# Mutating an antibody Fv against a ribosomal subunit interface protein

The site studied here poses a mixed chemical problem: aromatic rings, charged side chains and exposed backbone lie close together, and each calls for a different partner. It spans helices, strands and loops of the ribosomal subunit interface protein from Candidatus Doudnabacteria, whose sequence here may represent a single domain.

Target: MNITIKTTNFKLTNAIREYVENKLKSLYRHSGKLQIARIELEFLETKHTGEKYRAEATVDAPHAVYRAESTMTDLYASIDTLIPKIVTQIEKNKEKSVSKNRKAQRELKAQQ

Starting Fv: VH: QVQLKESGPGLVAPSQSLSITCTVSGFSITYTELHWVRQPPGKGLEWLGIIHPFNEKAYDSALMSRLSISKDNSKSQVFLKMNSLQSTDTAMYYCASPSYRNINIIMYWGQGTLVTVSA VL: DVLMTQTPLSLPVSLGDQASISCRSSQILQDDNGITWVEWYLQKPGQSPKLLIYKASKRASGVPDRFSGSGSGTDFTLKISGVEAEDLGVYYCFQSLEDPYTFGGGTQLEIK

Here is the predicted structure of the unmutated complex.
């Protein structure tokens, strides 16, 4: 999986890059077809928001795009919460594919 | 209330090894980098090295062959080891860290611990 | 390694004067996002250093507005308008863009 990381208003360190890459690699347990992950990390520092980190992931697969966003005061916590949100979308897509195959097989069997 | 506190041996003989412990309270070192900085008496600050979350490390280029930084997240401790001590290694040694809110900027400093290298 | 050169080494002032401290780097300290990774620290006698300025020009929490930082590229300045007795000590610039991180040599602010 090709991973790109963009940071806004803070420095991307090697530690952050490794953490993101390792967390995204864990998604392979749920789909081996993931192609590209685009990660945006942003330090928000305004009077309204206070100091927070927004993390957003867009993960491409051959027939799906998975997207999640989180904003928390701790950068690593914001990254962590992306993973279950993406996993939920991957698993929903698998369930839809299984249901379509079962429907198609039932329709074929009914024609016979 | 963030606190960093260095604990070291005080007096050390030349050619021996230095070990200093930084004990951290008020935040988790799992997700926060920690820096080591020293200051020889009457001289300026010298950055020694950093340990990042998940054990990535970098060191001062001139000292890297003698330096080792490690940590124990469960004890909230970061360790500095320096081998082959010389009298020029006499200094106040500080640990320092950013906050979890502005993670790239050193903000908190310990009080320092003086290490004297003398025969 | 990035060399940080501070001038002057000693800066005698009268209380109420403006003080200006220069720091020059051996390379550009601006990242791809336009952020300049320079900090200024004050170390008062017998104390640990304290953060004054970060990202070249932003004041840390609790720092009086008589302190201002400026500069980009390789030339950075800390100014103190109306020096007070509590401002006496040694000022250090620090680059936090590139490993290994480096301090300037220090500038001692002292009364004439």

All structures and binding effects are computed estimates and would need confirming by experiment. Numbering is sequential along each chain. Binder residues are marked heavy or light, and unmarked residues belong to the target.

Initially, heavy CDR-H1 and CDR-H2 rest against Tyr19 and Tyr76, while CDR-H3 reaches Tyr53 and Thr73 and joins the light chain around the Asn9 to Lys11 loop. Each candidate is compared with the template, the best design up to that point.

## Light I35H + S96W

Introducing light I35H + S96W is predicted to lower binding sharply. In the template, light Ile35 (CDR-L1) packs against Asn9, and light Ser96 (CDR-L3) hydrogen-bonds to Lys11 through its backbone. The candidate has no reliable pose, so crowding of this loop by the two rings is only a conjecture.

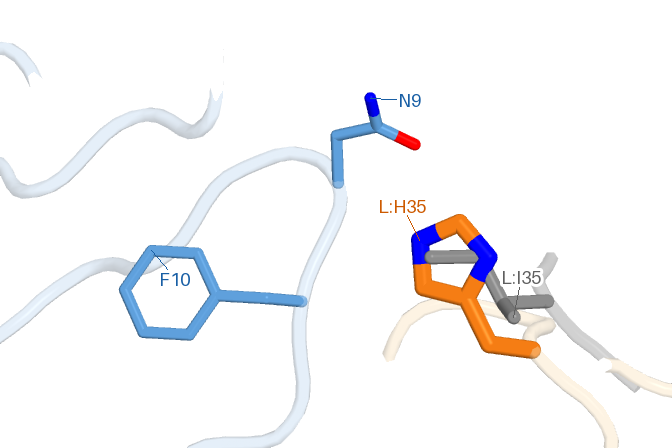
Light I35H near Asn9 and Phe10, with the old side chain gray, the new one orange and target residues blue. Each close-up shows one of several predicted models, with close polar atoms joined by dashes; the text counts only contacts that most of the models share.

## Heavy Y31R + P53L and light L97F

With heavy Y31R + P53L and light L97F, modelled engagement falls far below the template's. Heavy Tyr31 and Pro53 both lie against Tyr76 beforehand, while light Leu97 only grazes Lys11. Replacing both partners of Tyr76 may disrupt that packing, but no dependable pose emerges to show it.

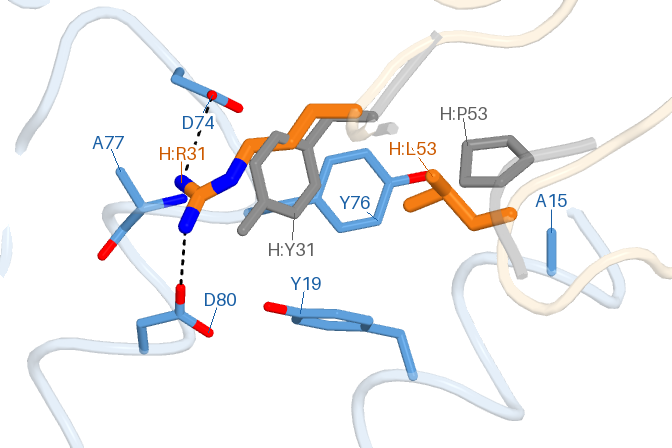
Heavy Y31R + P53L among Ala15, Tyr19, Asp74, Tyr76 and Asp80.

## Heavy E56Q + Y100R

Heavy E56Q + Y100R leaves the predicted hold about as tight as before. Heavy Gln56 gains contact with Ala15. Heavy Arg100 keeps the tyrosine's packing on Thr73 and adds hydrogen bonds to Thr73 and Tyr53. Heavy Arg101 gains salt bridges to Glu45 and Glu51 but loses its backbone bond to Tyr53. The added contacts bring no net benefit, and the template stays.

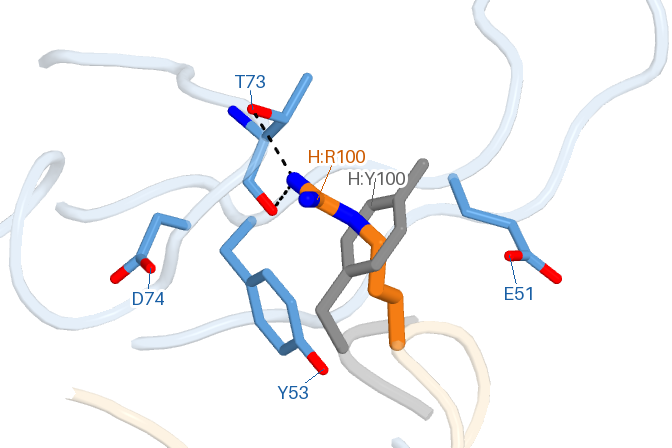
Heavy Y100R near Glu51, Tyr53, Thr73 and Asp74, with the old binder superimposed on the new pose.

## Heavy F54N + Y100R + N102R

Here heavy F54N + Y100R + N102R raises predicted binding. In CDR-H3, heavy Arg100 exchanges packing on Thr73 for a salt bridge to Asp74. Heavy Arg102, replacing an asparagine that scarcely reaches the target, lies against Phe43 and pairs with Glu45 and Glu51. Heavy Asn54 contacts Ala15 where the phenylalanine met Tyr19 and Tyr76. Charge complementarity plausibly contributes, and all three mutations enter the template.

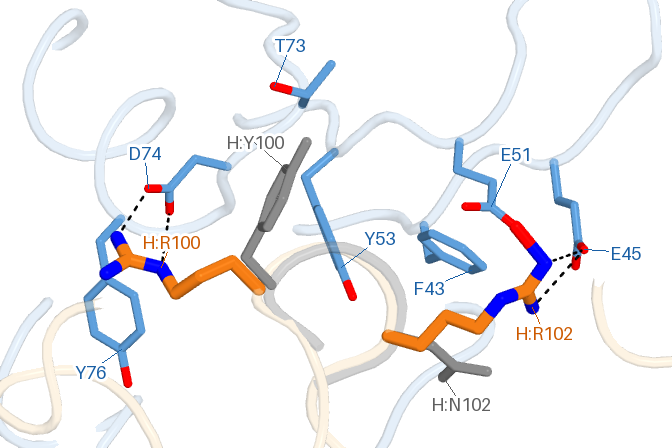
Heavy N102R + Y100R with Phe43, Glu45, Glu51 and Asp74.

## Heavy Y31D + N54F + R101Y

Heavy Y31D + N54F + R101Y is expected to weaken binding greatly. In the template, heavy Tyr31 packs against Tyr19 and Tyr76, heavy Asn54 against Ala15, and heavy Arg101 against Thr73, with a backbone bond to Tyr53. Exchanging an aromatic ring for a short acid could be costly, but the candidate's pose is too uncertain to assign a cause.

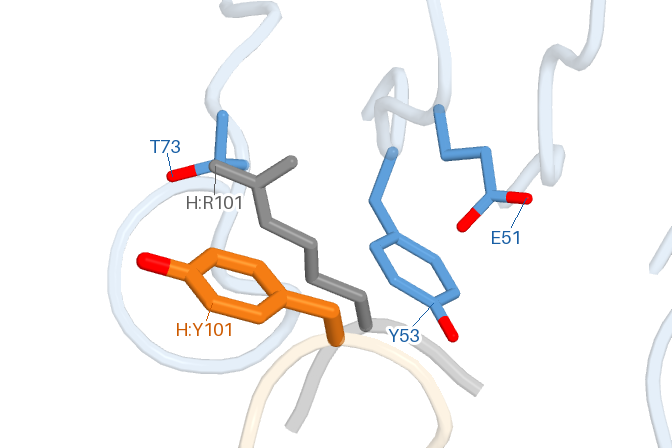
Heavy R101Y near Glu51, Tyr53 and Thr73.

## Heavy R101L + N104Q

For heavy R101L + N104Q, computed engagement improves on the template. Heavy Gln104 keeps the hydrogen bond to the Lys11 backbone and, one methylene longer, packs against Phe10. Heavy Leu101 gives up the arginine's contacts with Tyr53 and Thr73 and only brushes Phe43 and its surroundings. Elsewhere, heavy Tyr31 shifts from Tyr19 toward Asp74 and Ala77, and heavy Arg102 loses Glu45. These exchanges do not clearly explain the gain. Both mutations are carried forward.

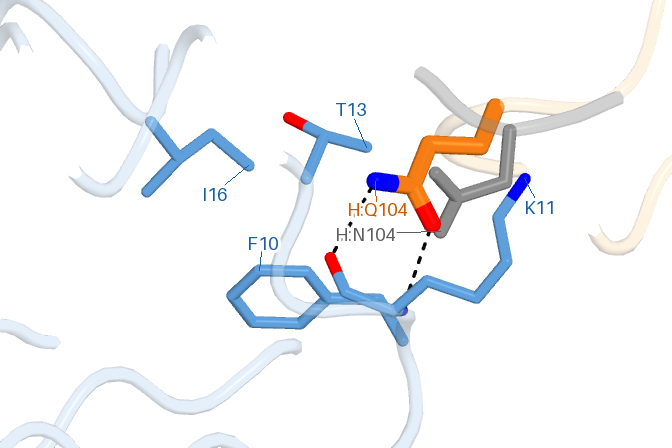
Heavy N104Q beside Phe10, Lys11, Thr13 and Ile16.

## Heavy R102F and light D31Y + W37D

Heavy R102F and light D31Y + W37D make the predicted hold much looser. Heavy Phe102 packs against Phe43 and Glu51, and light Tyr31 against Lys11, both replacing marginal contacts. However, light Asp37 keeps none of the tryptophan's packing on Phe10 and Lys11. Losing that broad nonpolar surface may outweigh the two new rings.

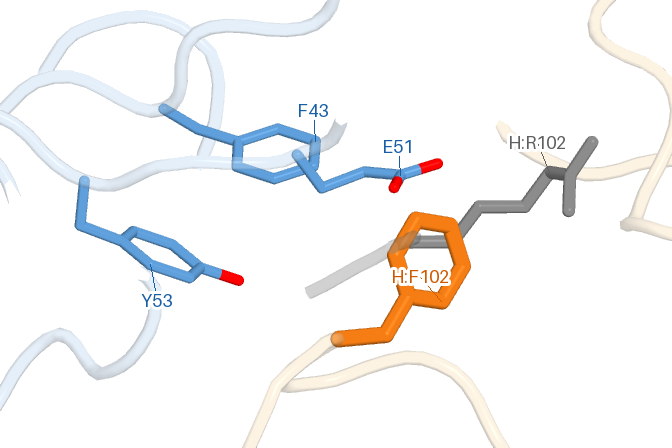
Heavy R102F near Phe43, Glu51 and Tyr53.

## Heavy Y31R and light N33W + S96H

Here heavy Y31R and light N33W + S96H lower modelled binding substantially. Heavy Arg31 still meets Tyr76 and adds a hydrogen bond to Tyr19 and a salt bridge to Asp80, but heavy Pro53 and Asn54 lose contacts nearby. Light Trp33 replaces a hydrogen bond to the Thr7 backbone with packing, while light His96 preserves the backbone bond to Lys11. The new salt bridge evidently cannot rescue the combination.

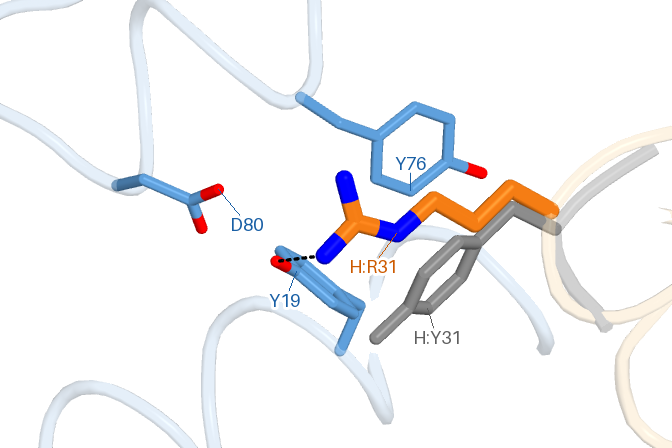
Heavy Y31R near Tyr19, Tyr76 and Asp80, with the old binder superimposed on the new pose.

## Light K58L + S96T + Y101R

Introducing light K58L + S96T + Y101R is predicted to reduce binding severely. Leucine cannot maintain the salt bridge from light Lys58 (CDR-L2) to Glu45. Light Ser96 bonds to Lys11 in the template and light Tyr101 just reaches it, so an arginine there might meet like charge. Without a credible pose, these explanations remain tentative.

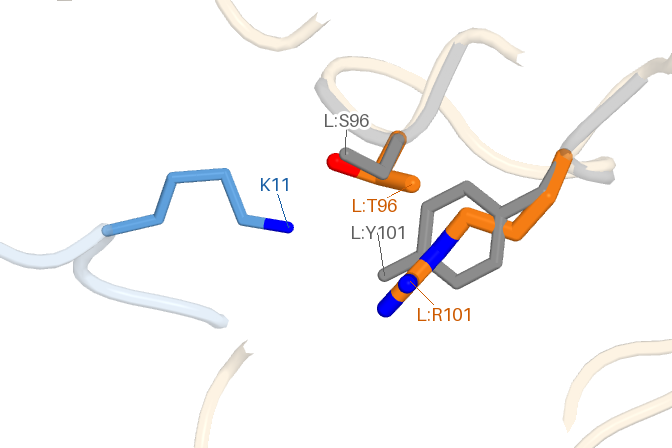
Light S96T + Y101R near Lys11, with the candidate superimposed on the template's pose.

## Heavy N54S + S99L + R100G

With heavy N54S + S99L + R100G, expected engagement drops well below the template's. Heavy Gly100 loses the Asp74 salt bridge and the backbone bond to Tyr53, and may also make CDR-H3 more flexible. Heavy Ser54 retains Tyr19 but loses the asparagine's packing and hydrogen bond at Ala15. Heavy Leu99 finds no lasting contact to compensate.

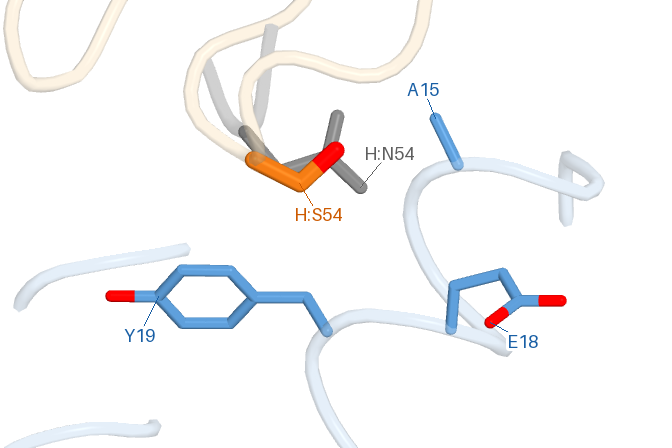
Heavy N54S near Ala15, Glu18 and Tyr19.

## Heavy N54M + R102Y

Heavy N54M + R102Y loosens the predicted hold. Heavy Met54 packs against Tyr19 but, lacking an amide, drops the hydrogen bond to the Ala15 backbone. Heavy Tyr102 makes no stable contact where the arginine grazed Phe43. The lost hydrogen bond and positive charge are both possible causes.

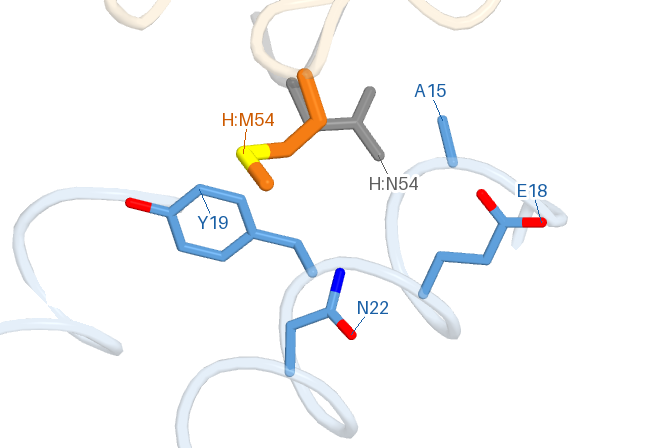
Heavy N54M near Ala15, Glu18, Tyr19 and Asn22.

## Heavy P53A + N54S and light K55E

Here heavy P53A + N54S and light K55E lower computed binding by a large margin. Heavy Ala53 still packs against Tyr76, but heavy Ser54 keeps only a faint contact with Ala15. Light Glu55 loses both the lysine's hydrogen bond to the Asn9 backbone and its salt bridge to Glu45. This charge reversal probably suits the acidic surface poorly. Heavy Ile103 also separates from Phe10 and Phe43.

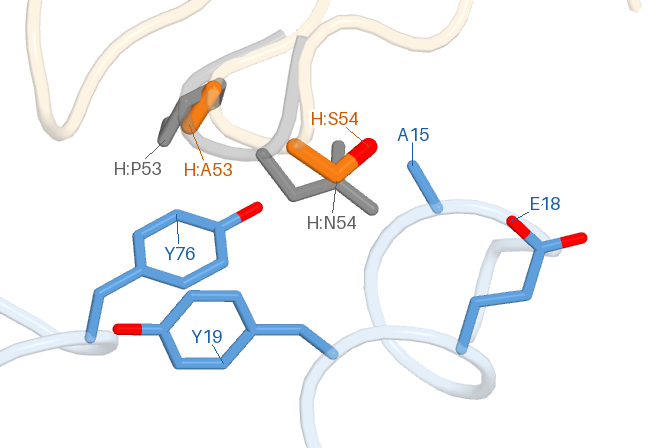
Heavy N54S + P53A near Ala15, Glu18, Tyr19 and Tyr76.

## Heavy P53Y + E56I + R102Y

Heavy P53Y + E56I + R102Y is expected to weaken binding sharply. Heavy Ile56 removes a negative charge close to Glu18, which in principle should help. However, a bulky tyrosine replaces the compact heavy Pro53 against Tyr76, and heavy position 102 loses its charge. No trustworthy pose is available to separate these effects.

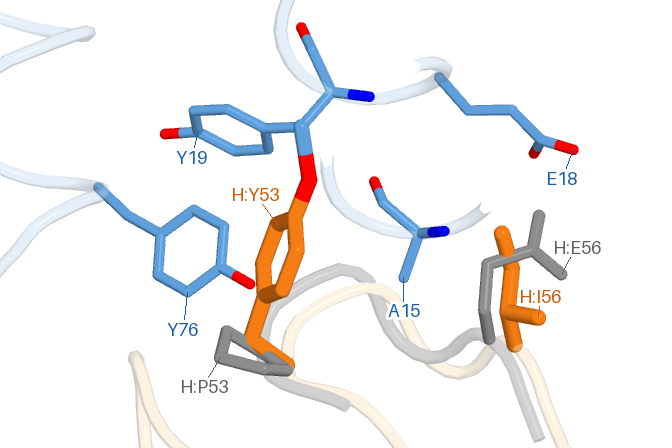
Heavy E56I + P53Y near Ala15, Glu18, Tyr19 and Tyr76.

## Heavy E56Q + P98A and light Y54R

For heavy E56Q + P98A and light Y54R, predicted engagement exceeds the template's. Light Arg54, at a framework position that previously had no steady contact, forms salt bridges to Glu45 and Glu51. Heavy Gln56 removes the like charge near Glu18 and hydrogen-bonds to Asn14, while heavy Asn54 now bonds to Glu18. Heavy position 98 makes no steady contact in either form. Better charge matching is a likely explanation, and all three mutations join the template.

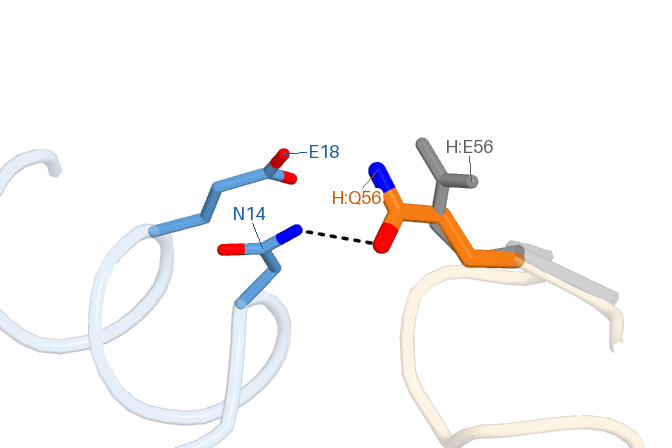
Heavy E56Q near Asn14 and Glu18, with the old binder superimposed on the new pose.

## Heavy Y31D and light W37F + R54Y

Heavy Y31D and light W37F + R54Y make the modelled hold looser. Heavy Asp31 keeps Tyr76 but loses Tyr19, and the smaller light Phe37 keeps Lys11 but loses Phe10. Restoring light Tyr54 removes the salt bridges to Glu45 and Glu51. Any of these losses could contribute.

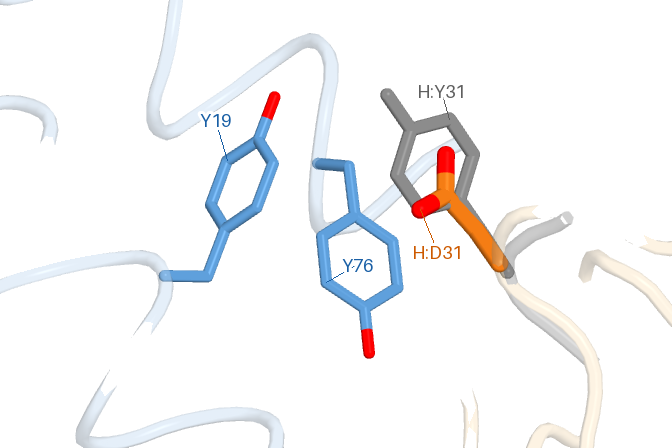
Heavy Y31D beside Tyr19 and Tyr76.

## Heavy L101G + Q104G and light I35L

Here heavy L101G + Q104G and light I35L greatly lower predicted binding. In this template, heavy Leu101 packs against Phe43 and Glu51 and bonds to Tyr53 through its backbone, heavy Gln104 engages Phe10 and Lys11, and light Ile35 meets Asn9. Two glycines would remove packing surface and could loosen CDR-H3, though no well-defined pose confirms this.

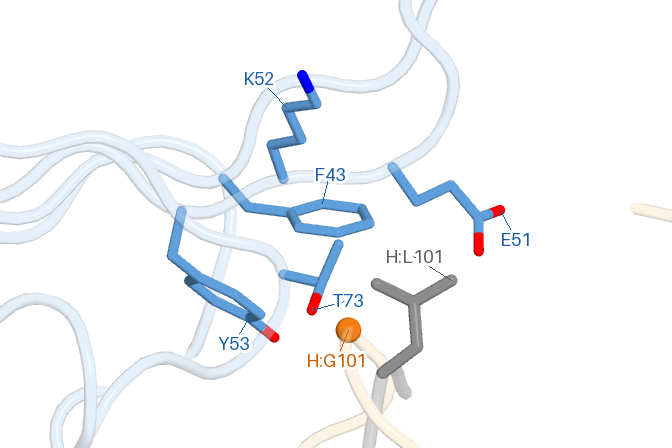
Heavy L101G near Phe43, Glu51, Lys52, Tyr53 and Thr73.

## Final design

The best design carries heavy F54N + E56Q + P98A + Y100R + R101L + N102R + N104Q and light Y54R. Its interface is modelled with confidence, and its predicted binding is far better than that of the starting Fv.

Final Fv: VH: QVQLKESGPGLVAPSQSLSITCTVSGFSITYTELHWVRQPPGKGLEWLGIIHPNNQKAYDSALMSRLSISKDNSKSQVFLKMNSLQSTDTAMYYCASASRLRIQIIMYWGQGTLVTVSA VL: DVLMTQTPLSLPVSLGDQASISCRSSQILQDDNGITWVEWYLQKPGQSPKLLIRKASKRASGVPDRFSGSGSGTDFTLKISGVEAEDLGVYYCFQSLEDPYTFGGGTQLEIK

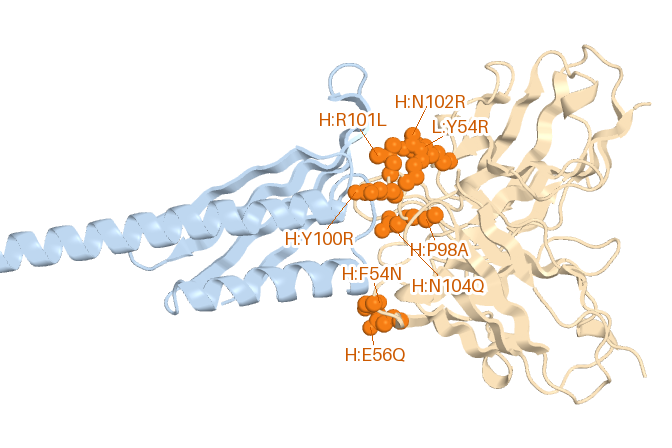
The final complex, with the target pale blue, the binder pale orange and side chains that differ from the start as orange spheres.

## What the predictions favor

Every candidate combines mutations, so preferences at single positions are inferences. The predictions favor positive side chains facing the target's acids: heavy Arg100 at Asp74, heavy Arg102 at Glu51, light Arg54 at Glu45 and Glu51, and light Lys55 and Lys58 near Glu45. Along the helix from Asn14 to Glu18, they favor neutral amides at heavy 54 and 56.

The target's aromatic residues appear to want nonpolar cover: heavy Tyr31 on Tyr19 and Tyr76, heavy Leu101 on Phe43, heavy Ile103 on Phe10 and Tyr53, and light Trp37 on Phe10 and Lys11. The stretch from Thr7 to Lys11 takes hydrogen bonds from heavy Gln104 and light Asn33, Lys55, Ser96 and Tyr101, with light Ile35 packed against Asn9.

The predictions argue against combinations that put glycine into CDR-H3, place acids near Glu18 or Glu45, replace the rings of heavy Tyr31 or light Trp37, or enlarge heavy Pro53 or light Ser96.